User: The target is a glucosyltransferase from Enterobacterales, an enzyme of the kind that transfers glucose onto an acceptor molecule, and the sequence may cover only one domain of it. The binder is a nanobody. Here are both starting sequences.
Target: MRVAFCLYKYFPFGGLQRDFMRIAQTVAARGHQVRVYTQSWEGECPDNFELIRVPVKSRTNHGRNAEYYAWVQHHLRDHPVDSGGWIQ
Starting nanobody: QVQLVESVGGLVQPGDSLRLSCAASGPNFDRYLFAWFRQVPGKEREFVSHIGTSGSTNYADSVEGRFTISRDSAKRTVYLQMNTLAPEDTAAYYCAALDSRTIVSPDYDELYSWGQGTLVTVSS

Predicted structure:
């Protein structure tokens, strides 16, 4: 399967980030394709992840969230997946 | 590998400031990602702040606006400036490090280097 994860920021110390990495690596280890939509990534990204950096410009959290979701929805129309999950 | 030593913590009053330092010995300081965690006895260790190799930062919601993480390559030291301290900030504070080149696995938190911890007490 092709699986998409939506995550605002990645760095290797946050609890949300550690939970994401645990799930995503488990999904990849089962032979699924992993795509990650994020605004920033700190540290090494696994070679078998498709990392998509989403551009956002708004000065407000609401505006950035709206830009992020719209951009991801547009990208998913052109590059569909079989399953996806939103991780704040 | 890298070894981490935190500064002596302290006993302070609510509203006070305190600065923690974490001396990192070993090669390749600039390659490491650093973080601060804290732990209240009987509770799980929680994330406080992170600083990346380029100086980008992230904070837990509970400390954002009050705490500032920084790093000094020349001194091989990471700092945590804690302002407007409150009783809920009382904890053992730990410095953590991860080589930015580490290929992560599901249990990558086992790959952190940890300091021994330092106690910060904010009187109630």
């Amino acid at each position: 399967m092709r699986v998409a994860f939506c995550l605002y920021k990645y760095f290797p110390f946050g609890g949300l980030q550690r939970d994401f990495m645990r799930i995503a690596q488990t999904v990849a280890a089962r032979g699924h394709q992993v795509r990650v939509y994020t605004q920033s990534w700190e540290g090494e990204c696994p070679d078998n992840f498709e990392l998509i950096r989403v551009p956002v410009k708004s000065r407000t959290n609401h505006g950035r969230n709206a830009e992020y979701y719209a951009w991801v929805q547009h990208h998913l129309r052109d590059h569909p997946v079989d399953s996806g999950g939103w991780i704040q | 590998q890298v070894q981490l030593v935190e500064s002596v913590g302290g006993l302070v009053q609510p509203g006070d400031s305190l600065r923690l330092s974490c001396a990192a010995s070993g090669p390749n300081f600039d390659r490491y990602l650093f973080a601060w965690f804290r732990q209240v006895p009987g509770k799980e260790r929680e994330f406080v702040s992170h600083i990346g190799t380029s100086g980008s930062t992230n904070y837990a919601d509970s400390v954002e606006g009050r705490f500032t993480i920084s790093r000094d390559s020349a001194k091989r030291t990471v700092y945590l400036q804690m302002n407007t301290l409150a009783p809920e900030d009382t904890a053992a504070y730990y410095c953590a490090a991860l080589d930015s080149r580490t290929i992560v696995s599901p249990d990558y938190d086992e790959l952190y280097s940890w300091g021994q911890g330092t106690l910060v007490t904010v009187s109630s």
Where on the target does the nanobody sit?

Expert: On a mixed patch. A loop with F11, P12, F13 and G14 offers greasy surface, a helix beside it carries R18, M21, R22 and Q25, and a second loop brings the acidic E42 and E44. The nanobody's L33, A35, F37, F47, H50 and L98 gather around the greasy loop, while its third CDR reaches the helix. Numbers simply count along each chain, not by an antibody scheme. Structures and rankings here are all computed predictions, and no experiment stands behind them.

User: The first candidate combines L33Y, H50L, N58Q and Y112M. What do the old residues do, and how does it fare?

Expert: In the starting design, L33 touches the target's P12 and F13, H50 touches F11 and F13, and N58 lies against F11. Y112 touches F13 and its side chain hydrogen-bonds to the backbone of P12. With all four replaced, the candidate ranks far worse, so the starting design remains the working design. The model finds no dependable placement for the new residues. M112 cannot offer tyrosine's hydroxyl or its ring, which may contribute, but four mutations at once leave the blame unassigned.

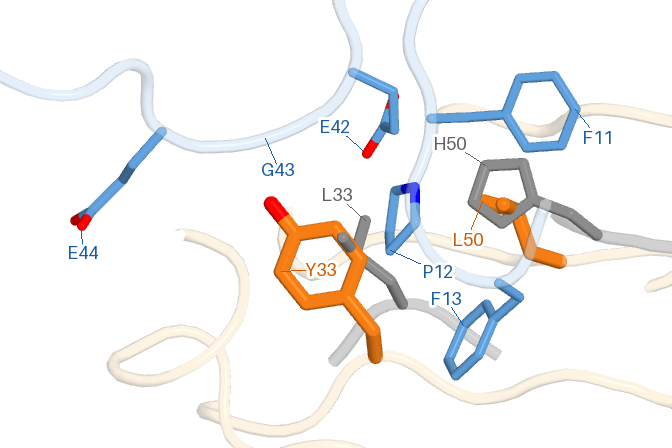
L33Y and H50L, with old side chains in gray, new ones in orange and the target's F11, P12, F13, E42, G43 and E44 in blue. Here and below, any dashes link polar atoms that lie close in one sampled model; only those that persist from model to model count as bonds in the text.

User: Take N58 by itself, then. It rests against the target's F11. What about N58K?

Expert: Predicted binding is far weaker, and the mutation is dropped. The lysine gets no reliable position in the model, so there are no new contacts to read. A likely reason is that a charged side chain suits the greasy F11 poorly. Because this is a single mutation, the loss belongs to position 58.

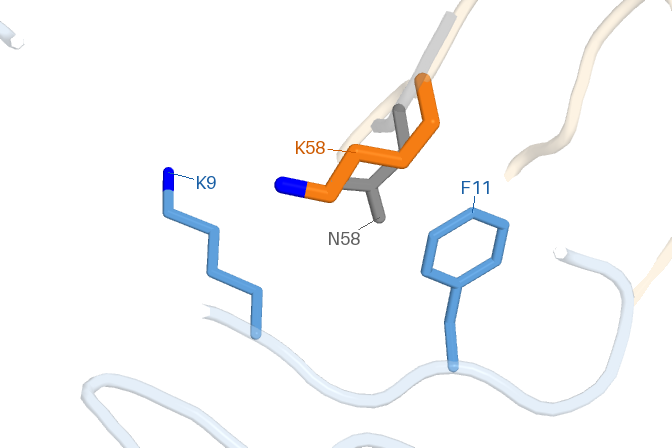
N58K beside the target's K9 and F11.

User: The next candidate carries A35F, A97M, Y108S and D109Y. What is being replaced?

Expert: A35 sits against F13, and A97 only grazes it. Y108 touches P12, R18 and M21, and its side chain hydrogen-bonds to the backbone of P12. D109 forms a salt bridge with R18. The candidate is far inferior by the score, and the working design stays unchanged. Again the interface is not modelled with any confidence. Y109 has no negative charge to offer R18, which plausibly hurts, though the set cannot show how much each mutation matters.

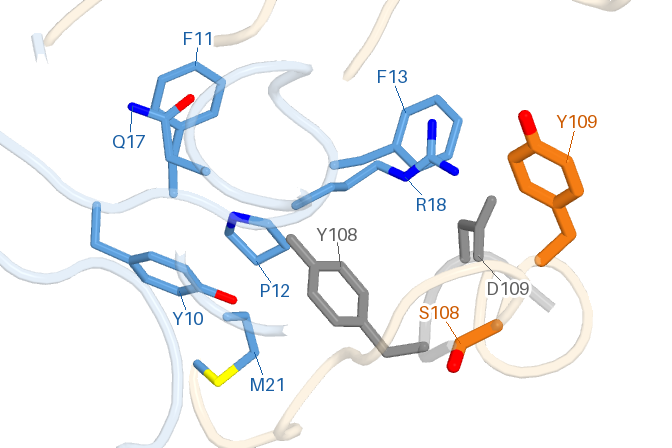
Y108S and D109Y near the target's Y10, F11, P12, F13, Q17, R18 and M21.

User: Now L33I, S56N, V104P and Y108W together. L33 and Y108 have the contacts already described, S56 hydrogen-bonds to E42, and V104 touches M21 while its backbone hydrogen-bonds to Q25.

Expert: This one comes out ahead in the prediction, and all four mutations enter the working design. I33 keeps P12 and F13 and also reaches E42. N56 keeps the hydrogen bond to E42. P104 touches M21, E44 and P46, with its backbone bond to Q25 intact. W108 lies against R18 and M21 but gives up the bond to P12.

Elsewhere, H50 now touches E42, N58 hydrogen-bonds to K9 and A96 meets F13. In exchange, S100 loses a backbone bond with E44, P106 loses R22, and D109 loses its salt bridge with R18. Tryptophan's larger aromatic surface may help, but the gain belongs to the group.

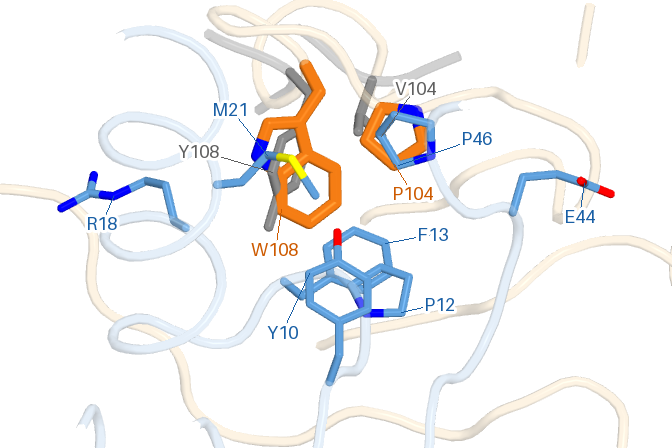
Y108W and V104P near the target's Y10, P12, F13, R18, M21, E44 and P46.

User: In this working design, Y112 touches F13 and its side chain now hydrogen-bonds to that residue's backbone. What does Y112F do?

Expert: The score barely moves: the candidate ranks about level with the working design and is not carried forward. F112 still rests on F13, without the hydrogen bond, and D109 regains a salt bridge with R18. The aromatic ring probably does most of the work here, with the hydroxyl adding little.

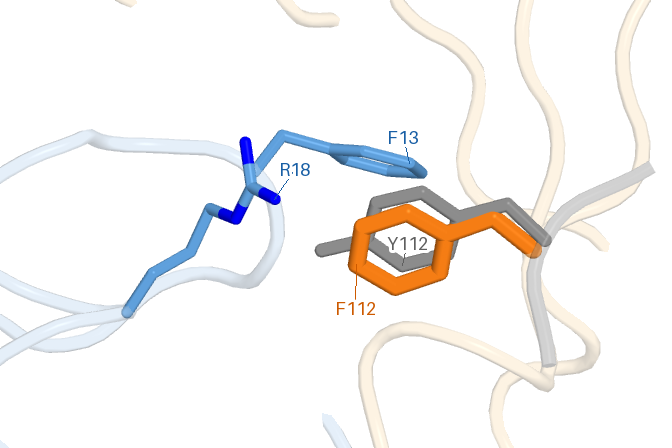
Y112F beside the target's F13 and R18.

User: Next come N58D, S100N, R101Y and Y112N, starting from that same working design.

Expert: N58 touches F11 and hydrogen-bonds to K9. S100 comes only marginally near G43 and E44, as does R101 near E44, and Y112 has its F13 contacts. The candidate underperforms badly in silico, and none of it is kept. None of the four new residues is placed with confidence. N112 lacks an aromatic ring to set against F13, which may be part of the trouble, but the mutations cannot be separated.

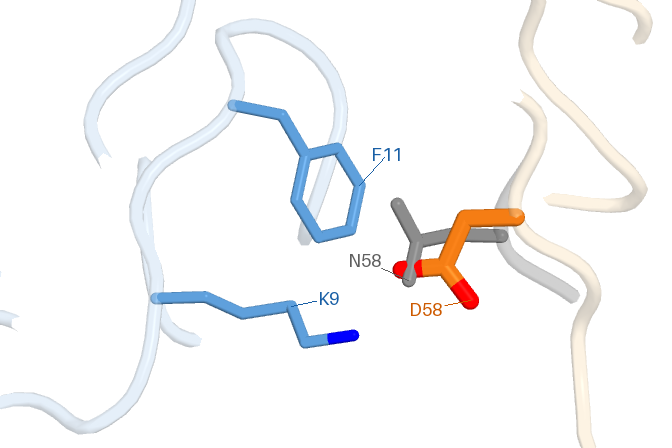
N58D beside the target's K9 and F11.

User: How about L98E, D109Y and Y112F? L98 touches P12 and F13, and D109 now has a salt bridge with R22.

Expert: The prediction puts it far behind, so the working design holds. E98 still touches P12 and F13, Y109 merely skims R18 and R22, and F112 stays on F13. Y112F alone makes little difference, so suspicion falls on the other two. A charged glutamate is a poor match for greasy P12 and F13, and tyrosine cannot replace the lost salt bridge. Which costs more is unknown.

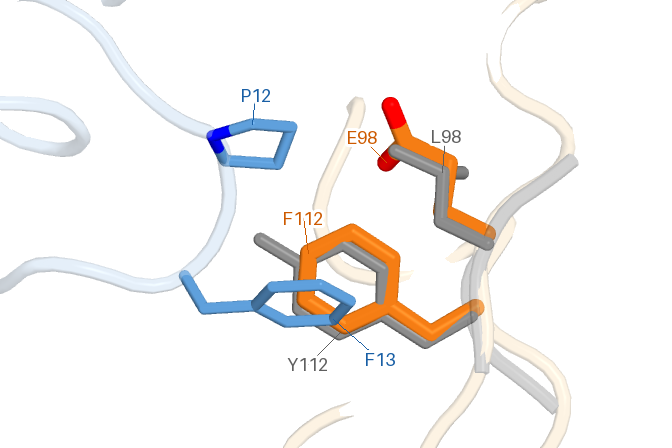
L98E and Y112F beside the target's P12 and F13.

User: G52 comes only loosely near E42. Could G52R use that acidic neighbor?

Expert: Opposite charges make it a reasonable guess, but the candidate is far worse by the score and is set aside. No trustworthy pose emerges, so a salt bridge with E42 cannot be claimed. The large arginine may simply not fit where glycine has no side chain at all.

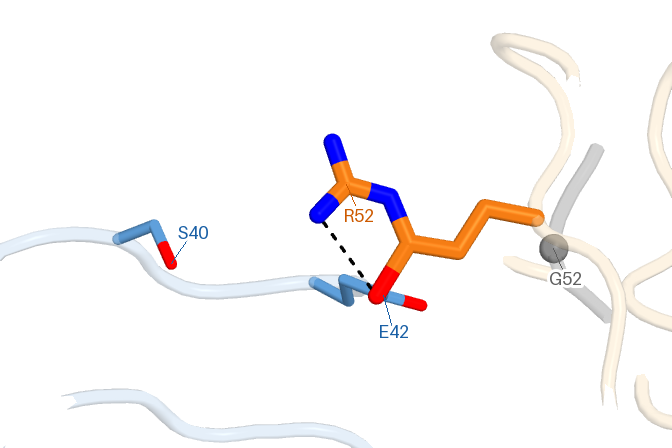
G52R near the target's S40 and E42.

User: D109 pairs with R22. What if the charge stays and the side chain grows, with D109E?

Expert: Predicted binding is stronger, and E109 joins the working design. It forms salt bridges with both R18 and R22, and the backbone of S105 gains a hydrogen bond to Q25. Against that, P106 loses its contact with Q25 and Y112 its hydrogen bond to the backbone of F13. The longer acidic side chain probably reaches the two arginines better. As the only mutation, D109E accounts for the improvement.

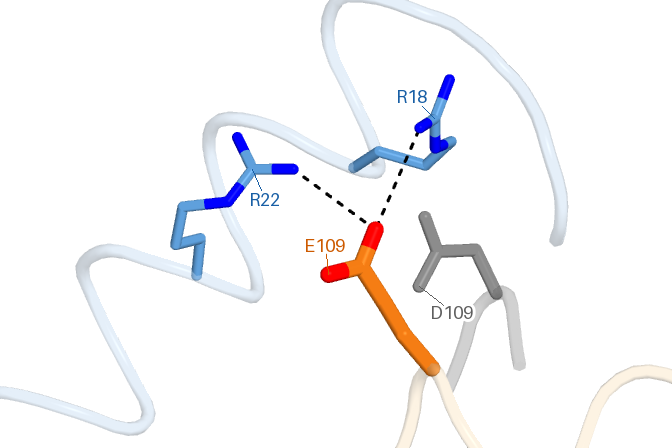
D109E beside the target's R18 and R22.

User: R31 has no steady contact with the target. Does R31N matter?

Expert: Hardly. The two rank about equally, and the working design keeps R31. N31 has no steady contact either, and the one change noted is that P104 loses its backbone hydrogen bond to Q25. With nothing touching the target at position 31, a small effect is unsurprising.

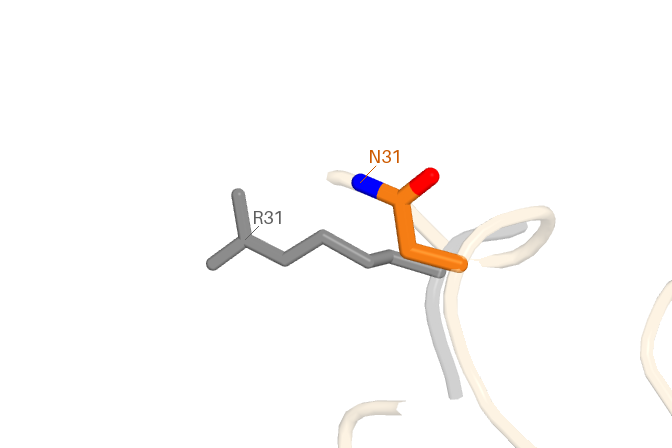
R31N, with no target residue close enough to be drawn.

User: The next candidate has A97Q, S105T and Y112F. In the working design A97 barely meets F13, the backbone of S105 hydrogen-bonds to Q25, and Y112 lies on F13.

Expert: It comes out behind in the prediction and is not adopted. Q97 still has only a marginal contact with F13, T105 loses the backbone bond and just brushes Q25, and F112 keeps its place on F13. The polar, bulkier glutamine beside F13 is a possible culprit. The lost bond at 105 is another, and this candidate cannot decide between them.

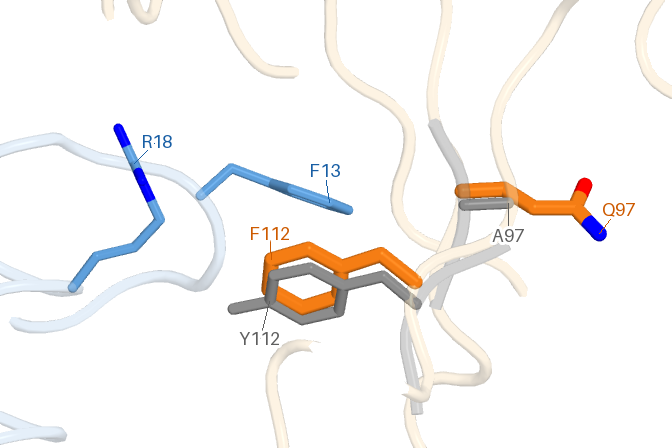
Y112F and A97Q near the target's F13 and R18.

User: And N58Q, L98F and S105T? N58 has F11 and its hydrogen bond to K9, L98 has P12 and F13, and S105 has its backbone bond to Q25.

Expert: Predicted binding is far weaker, and the working design stands. Q58 keeps F11 but loses the bond to K9, F98 still touches P12 and F13, and T105 retains its backbone bond. H50 loses E42. Yet T53 and S100 gain backbone bonds with E42 and E44, and Y112 gains one to the backbone of P12. These contacts do not explain so large a drop.

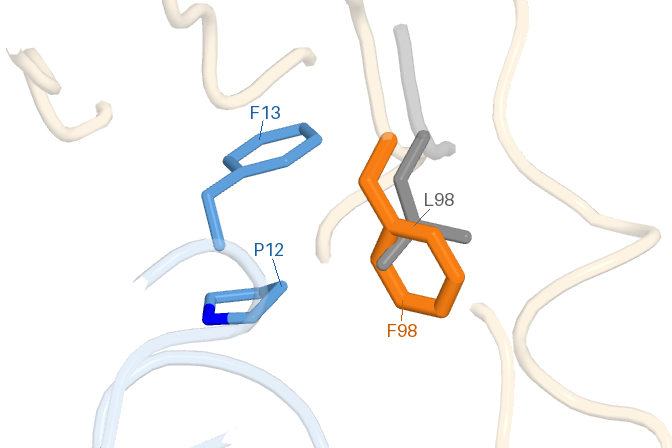
L98F beside the target's P12 and F13.

User: Consider I33T, P106G and Y112N. I33 touches P12, F13 and E42, P106 barely reaches Q25, and Y112 lies on F13.

Expert: This trio ranks worse, and the working design is unchanged. T33 keeps P12 and F13 but loses E42. G106 hovers near R18, M21 and R22 without firm contact, and N112 still touches F13. H50 trades E42 for F13, P104 gains Y10, W108 loses M21, and the backbone bond from S105 to Q25 disappears. Threonine and asparagine are more polar than the residues they replace, which probably suits this greasy loop less well, but the shares are unknown.

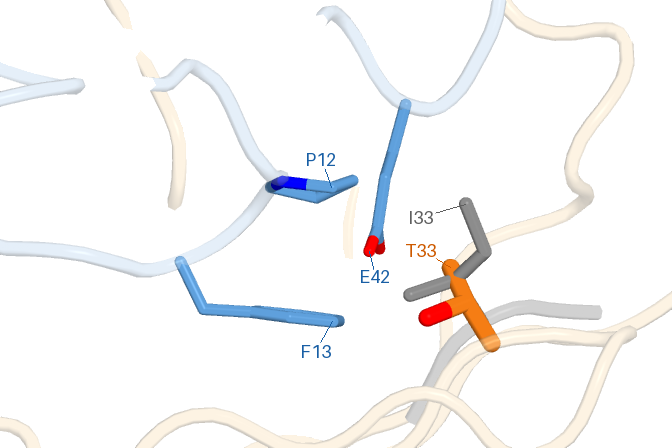
I33T near the target's P12, F13 and E42.

User: S105T and Y112F return, this time with L111Q. S105 has its backbone bond to Q25, Y112 rests on F13, and L111 has no steady contact.

Expert: The candidate outperforms the working design in silico, so T105, Q111 and F112 are carried forward. T105 keeps the backbone bond, F112 keeps F13, and Q111 still has no steady contact. P104 gains C45, while E109 loses R18 and holds on to R22. The contacts give no clear reason for the gain. They do show that S105T and Y112F can sit in an improved design, which makes A97Q the more suspect member of the earlier trio.

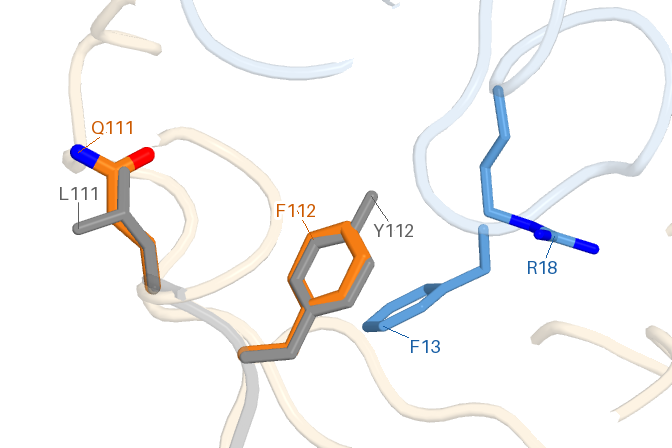
Y112F and L111Q near the target's F13 and R18.

User: From this updated working design, take I33L, I103E, P106I and W108Y. What is at stake?

Expert: I33 touches P12, F13 and E42, I103 touches E44 and D47, P106 barely meets Q25, and W108 covers R18, M21, R22 and Q25. The candidate is far inferior by the score, and nothing is kept. L33 loses E42, I106 gains Q25, and Y108 touches only P12. E103 ends up close to E44, where like charges should repel, a plausible part of the loss. F37 also loses R18, and T105 its backbone bond. Four mutations still share the blame.

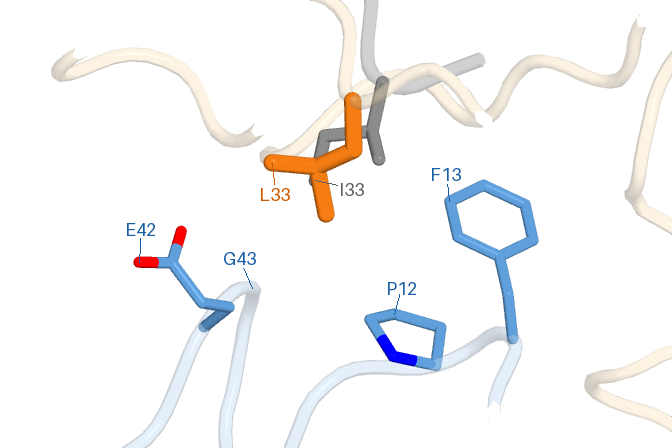
I33L near the target's P12, F13, E42 and G43.

User: F112 sits on F13. Is any greasy side chain enough there? Try F112V.

Expert: Apparently not: the candidate ranks worse, and F112 stays. V112 still touches F13, but P104 loses C45, W108 loses R22, and T105 loses its backbone bond to Q25, while P106 gains Q25. Valine is smaller and has no aromatic ring, so it probably covers F13 less well. Here the loss can be pinned on one mutation.

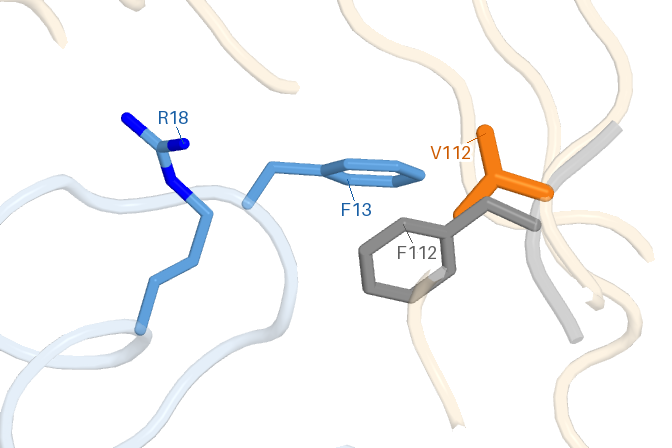
F112V near the target's F13 and R18.

User: What about F34M, N58L and L98F? F34 barely meets F13, N58 touches F11 and bonds to K9, and L98 touches P12 and F13.

Expert: It falls far behind in the prediction and is rejected. M34 remains marginal, L58 keeps F11 without the bond to K9, and F98 still meets P12 and F13. H50 loses E42 and F37 loses R18, although S100 gains a backbone bond with E44 and F112 touches P12. Leucine cannot hydrogen-bond to K9 through its side chain, a likely cost, but not one that can be isolated.

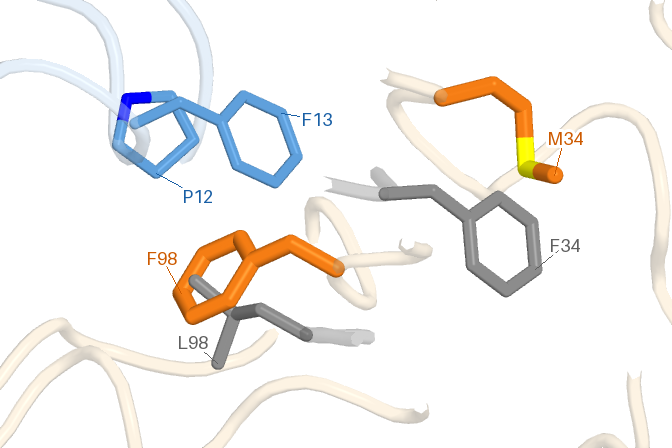
L98F and F34M beside the target's P12 and F13.

User: Then I103E, W108Y and F112A. I103 has E44 and D47, W108 has R18, M21, R22 and Q25, and F112 has F13.

Expert: Predicted binding is far weaker, and the working design is retained. E103 has no steady contact. Y108 touches F13 and R18 and hydrogen-bonds to the backbones of F13 and G14, but leaves M21, R22 and Q25. A112 still touches F13. P106 gains R22, while F37 loses R18, F47 loses G14 and T105 loses its backbone bond. Less aromatic surface and an acid in an acidic neighborhood both plausibly hurt, in unknown proportion.

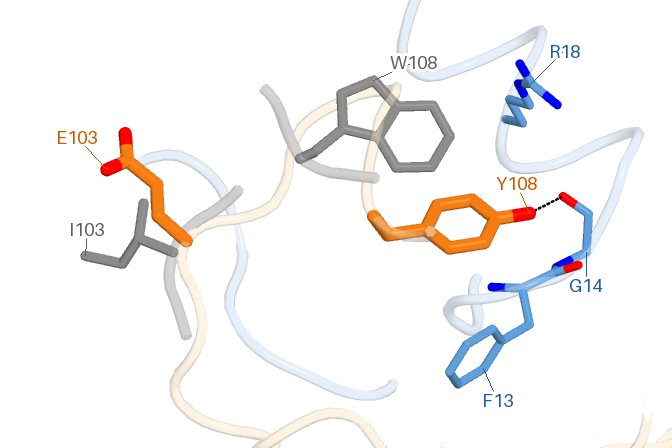
W108Y and I103E near the target's F13, G14 and R18, with the old binder laid onto the new pose.

User: Which design is the overall best, and how does it compare with the start?

Expert: The best is the working design with L33I, S56N, V104P, S105T, Y108W, D109E, L111Q and Y112F. It ranks far better than the start, and its interface is modelled with confidence.
Final nanobody: QVQLVESVGGLVQPGDSLRLSCAASGPNFDRYIFAWFRQVPGKEREFVSHIGTSGNTNYADSVEGRFTISRDSAKRTVYLQMNTLAPEDTAAYYCAALDSRTIPTPDWEEQFSWGQGTLVTVSS

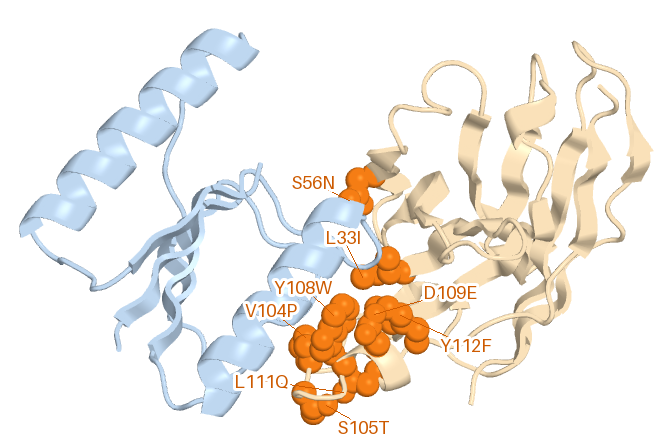
The whole final complex, with the target in pale blue, the binder in pale orange and the side chains that differ from the start as orange spheres.

User: What does this target want from a binder?

Expert: The predictions favor a greasy core around F11, P12 and F13, ringed by matched polar and charged contacts. At the core, A35, F37, F47, I33 and L98 meet the loop. Isoleucine at 33 arrives in an improved group, while threonine, tyrosine and a return to leucine appear only in losing ones. At 98, glutamate and phenylalanine both appear only in losing groups. Position 112 favors an aromatic ring: tyrosine and phenylalanine score alike in the direct swap, and valine alone is worse.

Against the helix, W108 offers broad contact, though its benefit is never isolated. Position 109 wants an acid for R18 and R22, and the direct swap favors glutamate over aspartate.

Near the acidic loop, N56 hydrogen-bonds to E42, and I103 and P104 supply uncharged contact. Glutamate at 103 is best avoided, though it is tested only in groups. N58 serves F11 and K9 together; lysine there fails alone, and aspartate, glutamine and leucine fail in company. G52 should stay small, since arginine alone is far worse. Positions without steady contact, such as 31, seem more forgiving.

The broader lesson is that touching the right residue is not enough. V112 still reaches F13 and E98 still reaches P12 and F13, yet both candidates lose, so size, aromaticity and charge need to match the surface as well.